Biochemist: Which surface of the target does this minibinder cover? The target is the DnaK suppressor protein from Micrococcales, or possibly one domain of it.

Target sequence: MTSGFEAEEVAAVLHERRREALERLAGTGAEREAVVQAARESVTDDEHDPEGSTIAYERRMLDALTHDMRERVQDVDAALDRLARGTYGTCTRCHRAIPAERLRALPTARTCVACAGR

Starting binder sequence: PLPGMMEFFEAMRREGDPDEGVEQYRRQMRNVGLTPRQKRIMRLMLLHYIDRLPPEERARIRRRLQ

Structure prediction before any mutation:
């Protein structure tokens, strides 16, 4: 159900969100490779070298960003699939329409607000 | 350099106010103890956070960074 949205307009928003996520993933990947290389050039472990501790922290942050960005691409692809099937905008839990204002703020939403936290 | 990055990360995780996030980002960009790589990582984090904002907030915050 795409009440309040035209399917073509929704698809355009979702494709733009996908493009942005892939761009961020590529940038994060480049920085992750740089940190991995820096770690290979280090001969000390995290417990005896503050610089090694910083590199380890940088890597953890980039890994977390990578995970989040991949999840976002998956969410967008799932939303595009729902759009293609004609179920976009229908809460997957209660099967009522997801409010237009929620879909405007979060185009990949699968549930209404009441069902999201449960 | 590590304390500055951690401070920014904590602000981004706890923070629901994107204007505060931008102010913390700007503070750390002036931190001479951070390397260029560390500043690039912080920029990636900020951009990721901004991309998740509702469209009107996202546009406003992007303009503020210009």
């Amino acid at each position: 159900m795409t009440s309040g949205f035209e399917a073509e307009e929704v698809a355009a928003v979702l494709h733009e969100r996908r493009r942005e996520a892939l761009e961020r993933l590529a940038g994060t990947g480049a920085e992750r490779e740089a940190v991995v290389q820096a770690a290979r050039e280090s001969v000390t472990d995290d417990e005896h070298d503050p610089e090694g501790s910083t590199i380890a922290y940088e890597r953890r942050m980039l890994d977390a960003l990578t995970h989040d960005m991949r999840e976002r691409v998956q969410d967008v692809d799932a939303a595009l699939d729902r759009l293609a099937r004609g179920t976009y905008g229908t809460c997957t839990r209660c099967h009522r329409a997801i409010p237009a204002e929620r879909l405007r703020a979060l185009p990949t939403a699968r549930t209404c607000v009441a069902c999201a936290g449960r | 350099p590590l304390p500055g990055m951690m401070e920014f990360f904590e602000a981004m995780r706890r923070e629901g106010d994107p204007d505060e996030g931008v102010e913390q980002y700007r503070r750390q960009m002036r931190n001479v103890g951070l390397t260029p790589r560390q500043k690039r990582i912080m920029r990636l984090m900020l951009l990721h956070y901004i991309d998740r904002l509702p469209p009107e907030e996202r546009a406003r915050i992007r303009r503020r960074l210009q």

Structural biologist: A mostly helical face, with charged target residues such as R17, E20, R24, E31 and E58 flanking a hydrophobic patch of M61, L62 and L65. The binder lays its third helix along this face, with its first and fourth helices contributing at either side. All the structures and binding effects here are computed, not measured in a laboratory. Each mutant is compared with the working design, meaning the best binder so far.

Biochemist: Would you call the binder stronger or weaker with R13K?

Structural biologist: Neither; predicted binding is comparable. In this design, neither arginine nor lysine at this first-helix position keeps a steady contact with the target, and the positive charge is preserved.

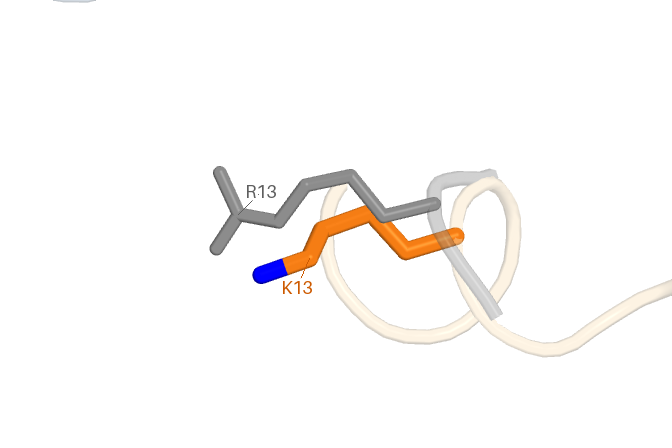
R13K, with no target residue close enough to draw; close-ups show the old side chain in gray, the new in orange and target residues in blue. Throughout, dashed lines are the polar contacts of just the one model drawn; the description keeps to bonds found in a majority of the models.

Biochemist: What is the net effect of R40H?

Structural biologist: A predicted loss in binding. R40, in the third helix, lies against target E31 and forms a salt bridge with it. Histidine still touches E31, but it is shorter and mostly uncharged, and the bridge disappears. Binder L44 also loses target G27, and binder R62 its bridge to target E20. I infer that E31 favors a positive partner.

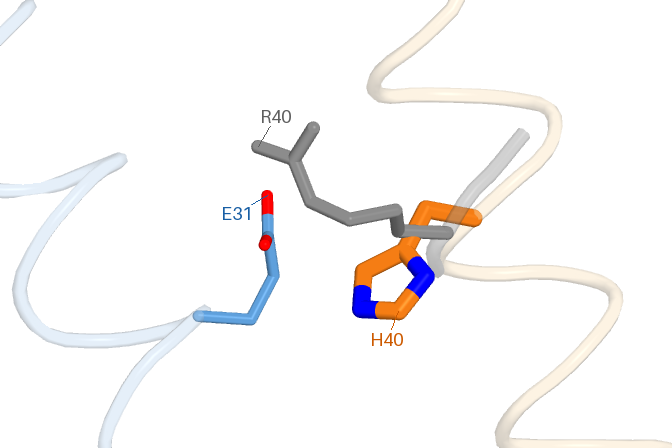
R40H beside target E31.

Biochemist: Should L47E be avoided?

Structural biologist: Not necessarily; it is predicted to be neutral. L47, in the third helix, rests against target R24. Glutamate keeps that contact and adds a salt bridge. However, binder M5 loses target E58 and binder R62 loses its bridge to target E20, which may offset the gain. The working design keeps leucine.

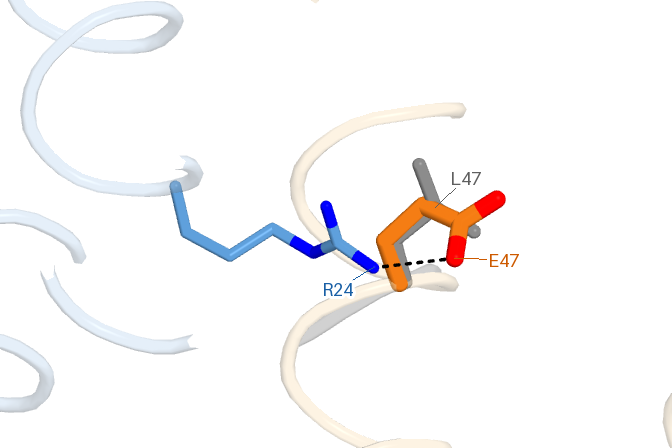
L47E beside target R24.

Biochemist: Is the binder improved by R37F?

Structural biologist: It appears not; predicted binding is far worse. R37, early in the third helix, leans on target V35 and pairs with the charge of target E58. Phenylalanine cannot form that salt bridge. The mutant has no reliable placement on the target, so I can't say what the ring would touch.

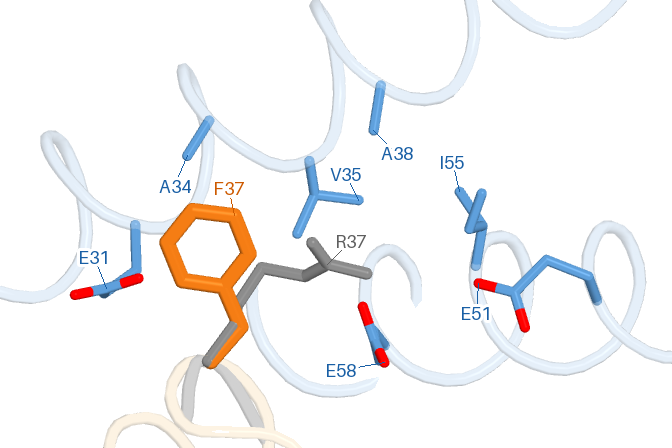
R37F laid onto the earlier design's pose, with target E31, V35, I55 and E58 among the residues drawn.

Biochemist: Which way does I50A shift affinity?

Structural biologist: Downward, according to the prediction. Neither side chain at this third-helix position steadily touches the target, and binder H48 even gains a backbone hydrogen bond to target R72. The contacts don't explain the drop. Perhaps isoleucine supports the binder's own fold.

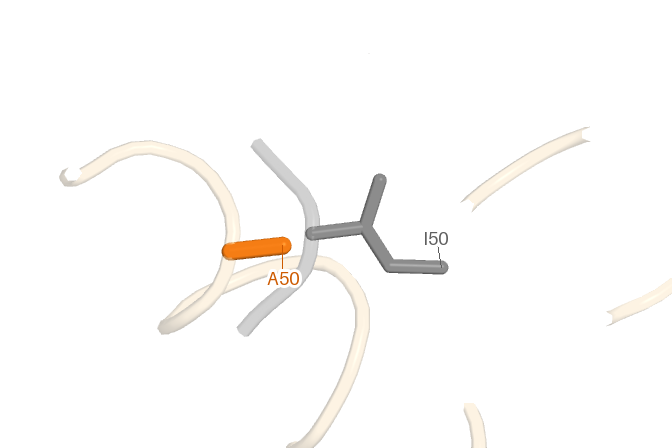
I50A, with no target residue near enough to be drawn.

Biochemist: How does the R37Q mutant fare against the working design?

Structural biologist: Far worse in the prediction. Glutamine keeps the contact with target V35, but the salt bridge to target E58 is gone, and binder M5 also loses touch with E58. Both an aromatic and a neutral polar replacement are costly, which suggests that arginine's charge matters here.

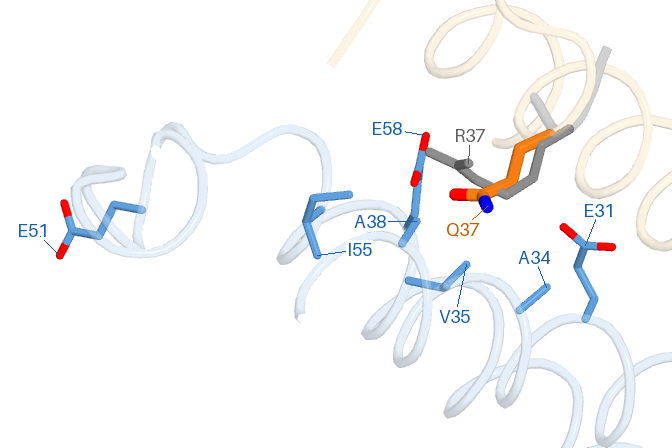
R37Q among target residues including V35, I55 and E58.

Biochemist: Does M5S make a stronger or weaker binder?

Structural biologist: Weaker, as modelled. M5 reaches from the first helix to lie against target E58, whereas serine makes no lasting contact. A small polar side chain probably buries less surface, and it may also support the helix less well.

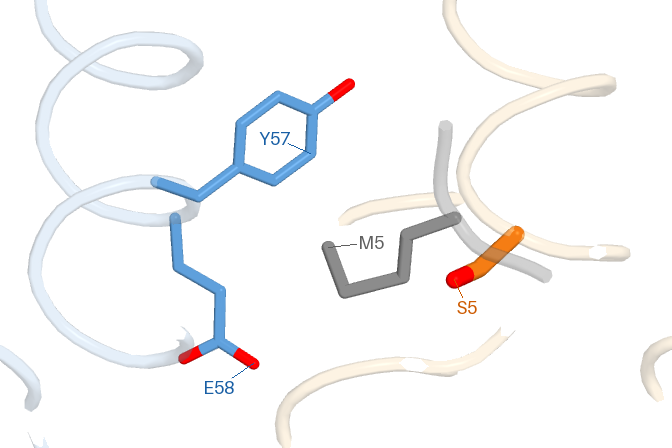
M5S near target Y57 and E58.

Biochemist: What does Q38Y do to binding overall?

Structural biologist: It gives a predicted net loss. Q38, in the third helix, sits against target E58 and hydrogen bonds to it. Tyrosine spreads across target Y57, E58 and M61, with a hydrogen bond to E58 that now involves backbone.

Its neighbors rearrange too. Binder M5 gains a backbone hydrogen bond to target Y57, binder I41 reaches target M61, and binder R52 pairs with target D68. But M5 no longer rests on target E58, nor binder M6 on target Y57. The ring may crowd the first helix, so a broader footprint need not mean a better fit.

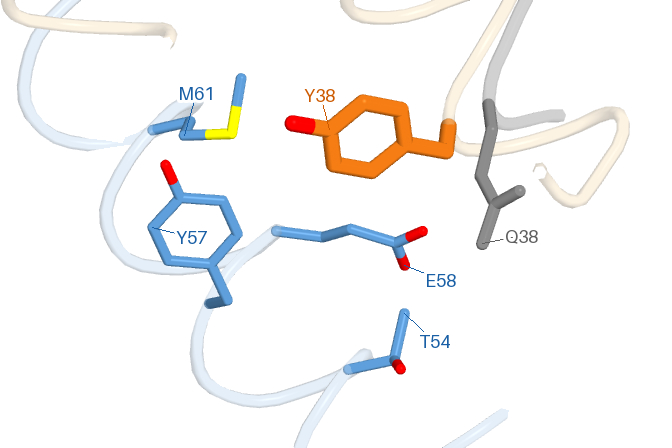
Q38Y with target T54, Y57, E58 and M61.

Biochemist: Is E56L a mutation to avoid?

Structural biologist: Not necessarily; the predicted effect is neutral. Position 56, in the fourth helix, has no steady target contact with either side chain. Binder R52 settles against target R72, where added contact and repulsion between like charges may cancel.

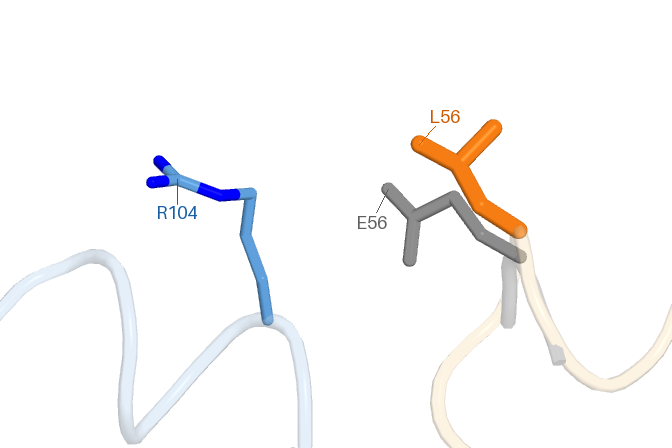
E56L with target R104.

Biochemist: Does R52K improve the binder?

Structural biologist: It appears not; predicted binding is about the same. R52, at the end of the third helix, only grazes target R72, and lysine does likewise. Both are flexible and positive, so little changes at this edge of the interface.

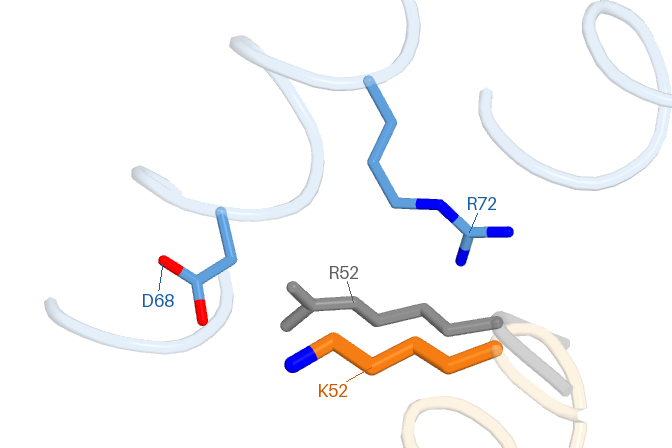
R52K near target D68 and R72.

Biochemist: In which direction does M45L move affinity?

Structural biologist: Neither; affinity is expected to hold. Methionine and leucine both nestle against target L65 from the third helix. Binder F9 picks up target A64, while binder M5 loses target E58. The hydrophobic patch seems to accept either side chain, and methionine stays.

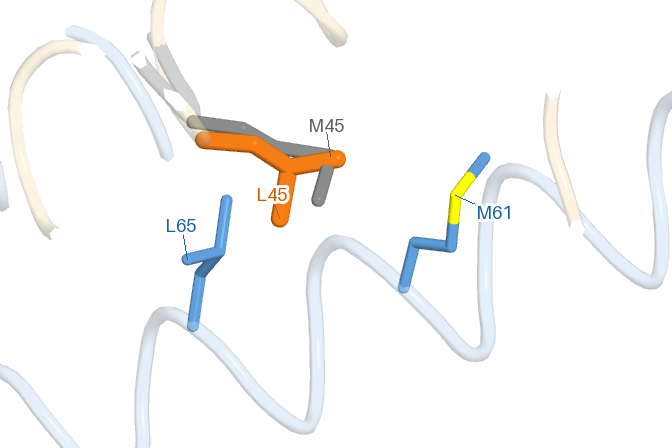
M45L beside target M61 and L65.

Biochemist: How does F9Y compare with the working design?

Structural biologist: It is predicted to fare about equally. F9, in the first helix, covers target M61. Tyrosine instead lies against target L65 and D68, and its hydroxyl can account for a new hydrogen bond to D68. Binder D51 adds close contact with target R24, while binder M5 loses target E58. It looks like an even trade.

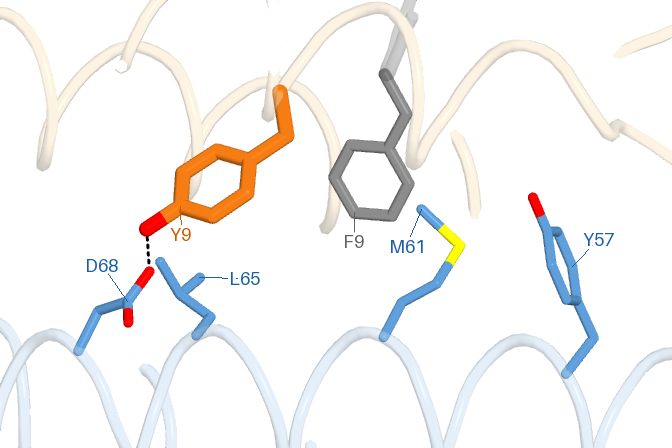
F9Y with target Y57, M61, L65 and D68.

Biochemist: Stronger or weaker with R62F?

Structural biologist: Neither, by prediction. R62, in the fourth helix, forms a salt bridge with target E20 but also sits near the positive target R24. Phenylalanine holds no steady contact, so an attraction and a repulsion vanish together, plausibly balancing out. Binder R52 also moves near the like charge of target R72.

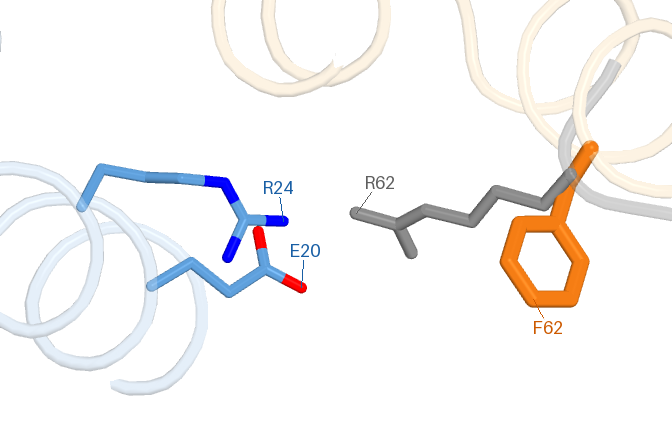
R62F near target E20 and R24.

Biochemist: What is the net effect of P54V?

Structural biologist: None is predicted. P54 is in the loop between the third and fourth helices and touches target A105. Valine, also compact and nonpolar, does the same, so proline's ring seems unnecessary for this contact. The working design is still the starting sequence.

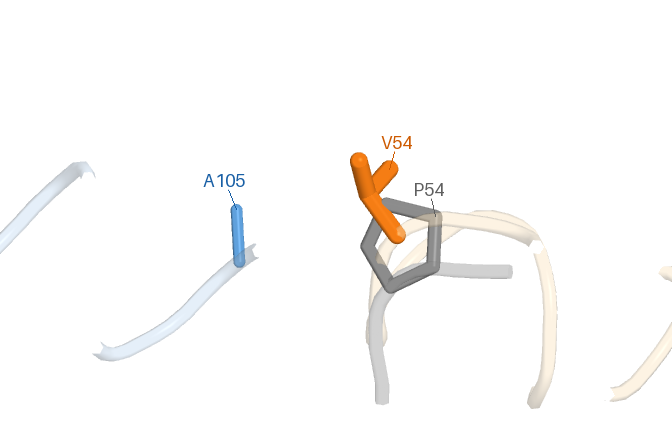
P54V beside target A105.

Biochemist: Should P55E be avoided?

Structural biologist: No, it boosts predicted binding. P55, at the start of the fourth helix, merely brushes target R17, R104 and A105. Glutamate forms a salt bridge with R17, lies against A105 and target P107, and makes a backbone-to-backbone hydrogen bond with A105. That makes chemical sense, since replacing proline supplies a backbone NH as well as a negative charge.

Elsewhere, binder F9 gains target L65, binder R13 pairs with target D68, and binder M5 loses target E58. I can't separate these contributions, but P55E enters the working design.

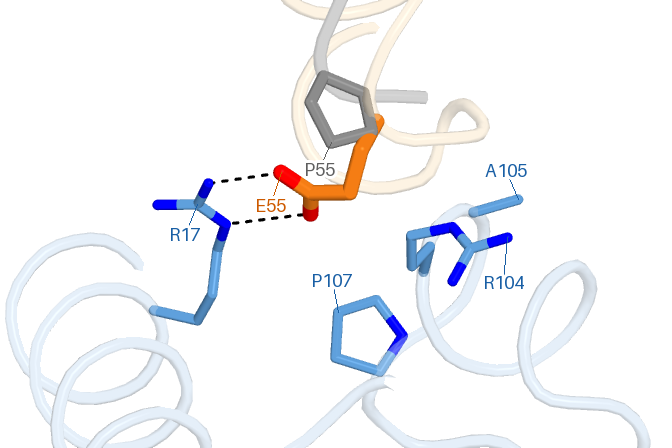
P55E with target R17, R104, A105 and P107.

Biochemist: Is that design improved by R37Y?

Structural biologist: It appears not; predicted binding falls sharply. As with phenylalanine, the mutant finds no dependable position on the target. Tyrosine's hydroxyl is apparently no substitute for arginine, which combines contact with target V35 and a salt bridge to target E58. What the phenylalanine, glutamine and tyrosine mutants all lack is that positive charge.

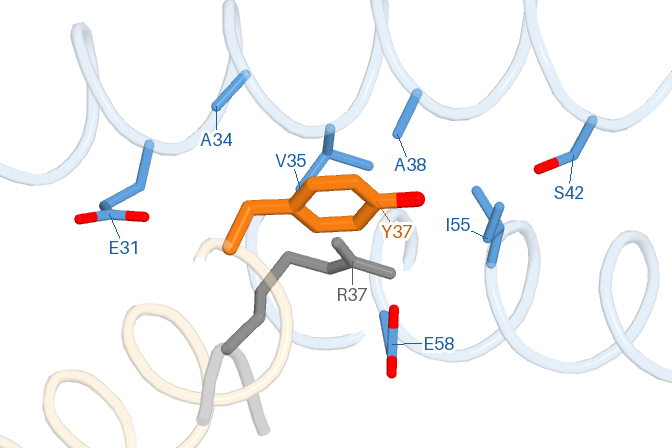
R37Y laid out among target residues including V35, I55 and E58.

Biochemist: Which way does P3K shift affinity?

Structural biologist: Upward; affinity likely rises in the prediction. Neither residue at this first-helix position steadily contacts the target, and binder F9 actually loses target L65, so the contacts don't account for the gain. Lysine might suit the helix better or alter long-range electrostatics, but that is conjecture. The working design now carries P3K and P55E.

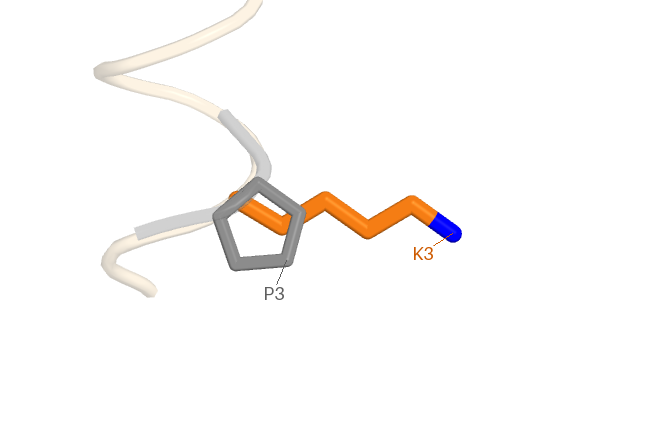
P3K, with no target residue close enough to appear.

Biochemist: How does the D51S mutant fare?

Structural biologist: Worse, as computed. In the working design, D51 in the third helix lies against target R24, forms a salt bridge with it, and has a backbone hydrogen bond to target R72, although it is also near the negative target E20. Serine is left with a hydrogen bond to R24.

Binder L47 and R62 also pull away from target R24, binder E55 loses target P107, and binder R52 approaches the like charge of target R72. Aspartate's hold on R24 seems to outweigh its repulsion from E20.

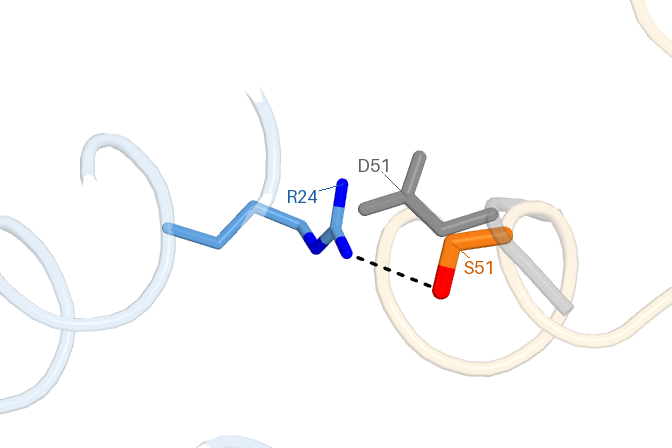
D51S beside target R24.

Biochemist: Would R52Y give a stronger or weaker binder?

Structural biologist: Much weaker, by prediction. R52 now just skims target L106, and tyrosine only lightly touches L106 and target R72. Those slight contacts don't explain so large a drop. Elsewhere, binder L2 gains target E58, but binder M5 and F9 both lose target M61, and binder D51 fits less closely against target R24. Since lysine was tolerated in the earlier design, losing the charge or adding a rigid ring may unsettle the wider interface.

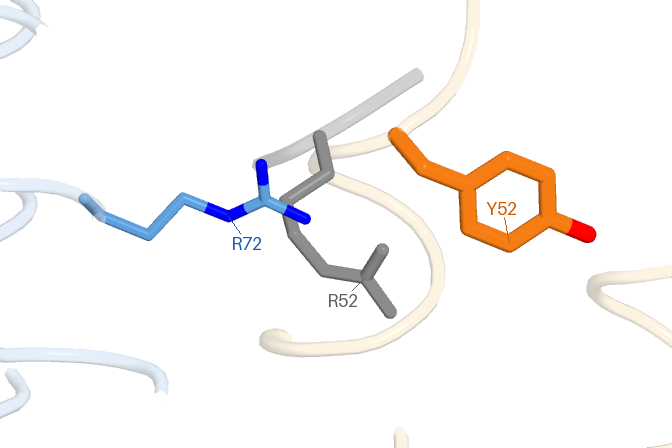
R52Y near target R72.

Biochemist: Which design is best overall?

Structural biologist: The one carrying P55E and P3K. It is predicted to bind far better than the starting design, and its modelled interface is a confident one.

Final binder sequence: PLKGMMEFFEAMRREGDPDEGVEQYRRQMRNVGLTPRQKRIMRLMLLHYIDRLPEEERARIRRRLQ

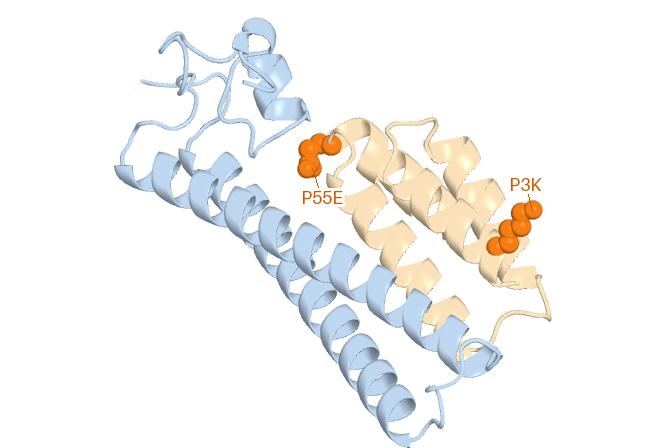
The whole final complex, with the target in pale blue, the binder in pale orange and the side chains that differ from the start as orange spheres.

Biochemist: So what does this target want from a binder?

Structural biologist: The predictions favor well-placed complementary charges around a hydrophobic center. Arginine at binder position 37, facing target E58, has the strongest support. They also favor arginine at 40 for target E31, aspartate at 51 for target R24, and glutamate at 55 for target R17 and the loop near A105. Glutamine at 38 supplies a hydrogen bond to target E58.

In the center, binder M5, F9 and M45 cover target M61, and position 5 does better with methionine than with a small polar residue. Leucine is tolerated at 45 and tyrosine at 9. Binder L2, M6, I41, L44, H48 and R58 also line the interface, but no mutant tests them. Away from direct contact, the predictions favor lysine at 3 and isoleucine at 50.

They argue against neutralizing positions 37, 40 or 51, placing tyrosine at 38 or 52, and shrinking 5 or 50. Positions 47, 54, 56 and 62 look more forgiving. A new salt bridge or hydrogen bond does not always raise predicted binding, so judge each alongside what the rest of the interface gives up.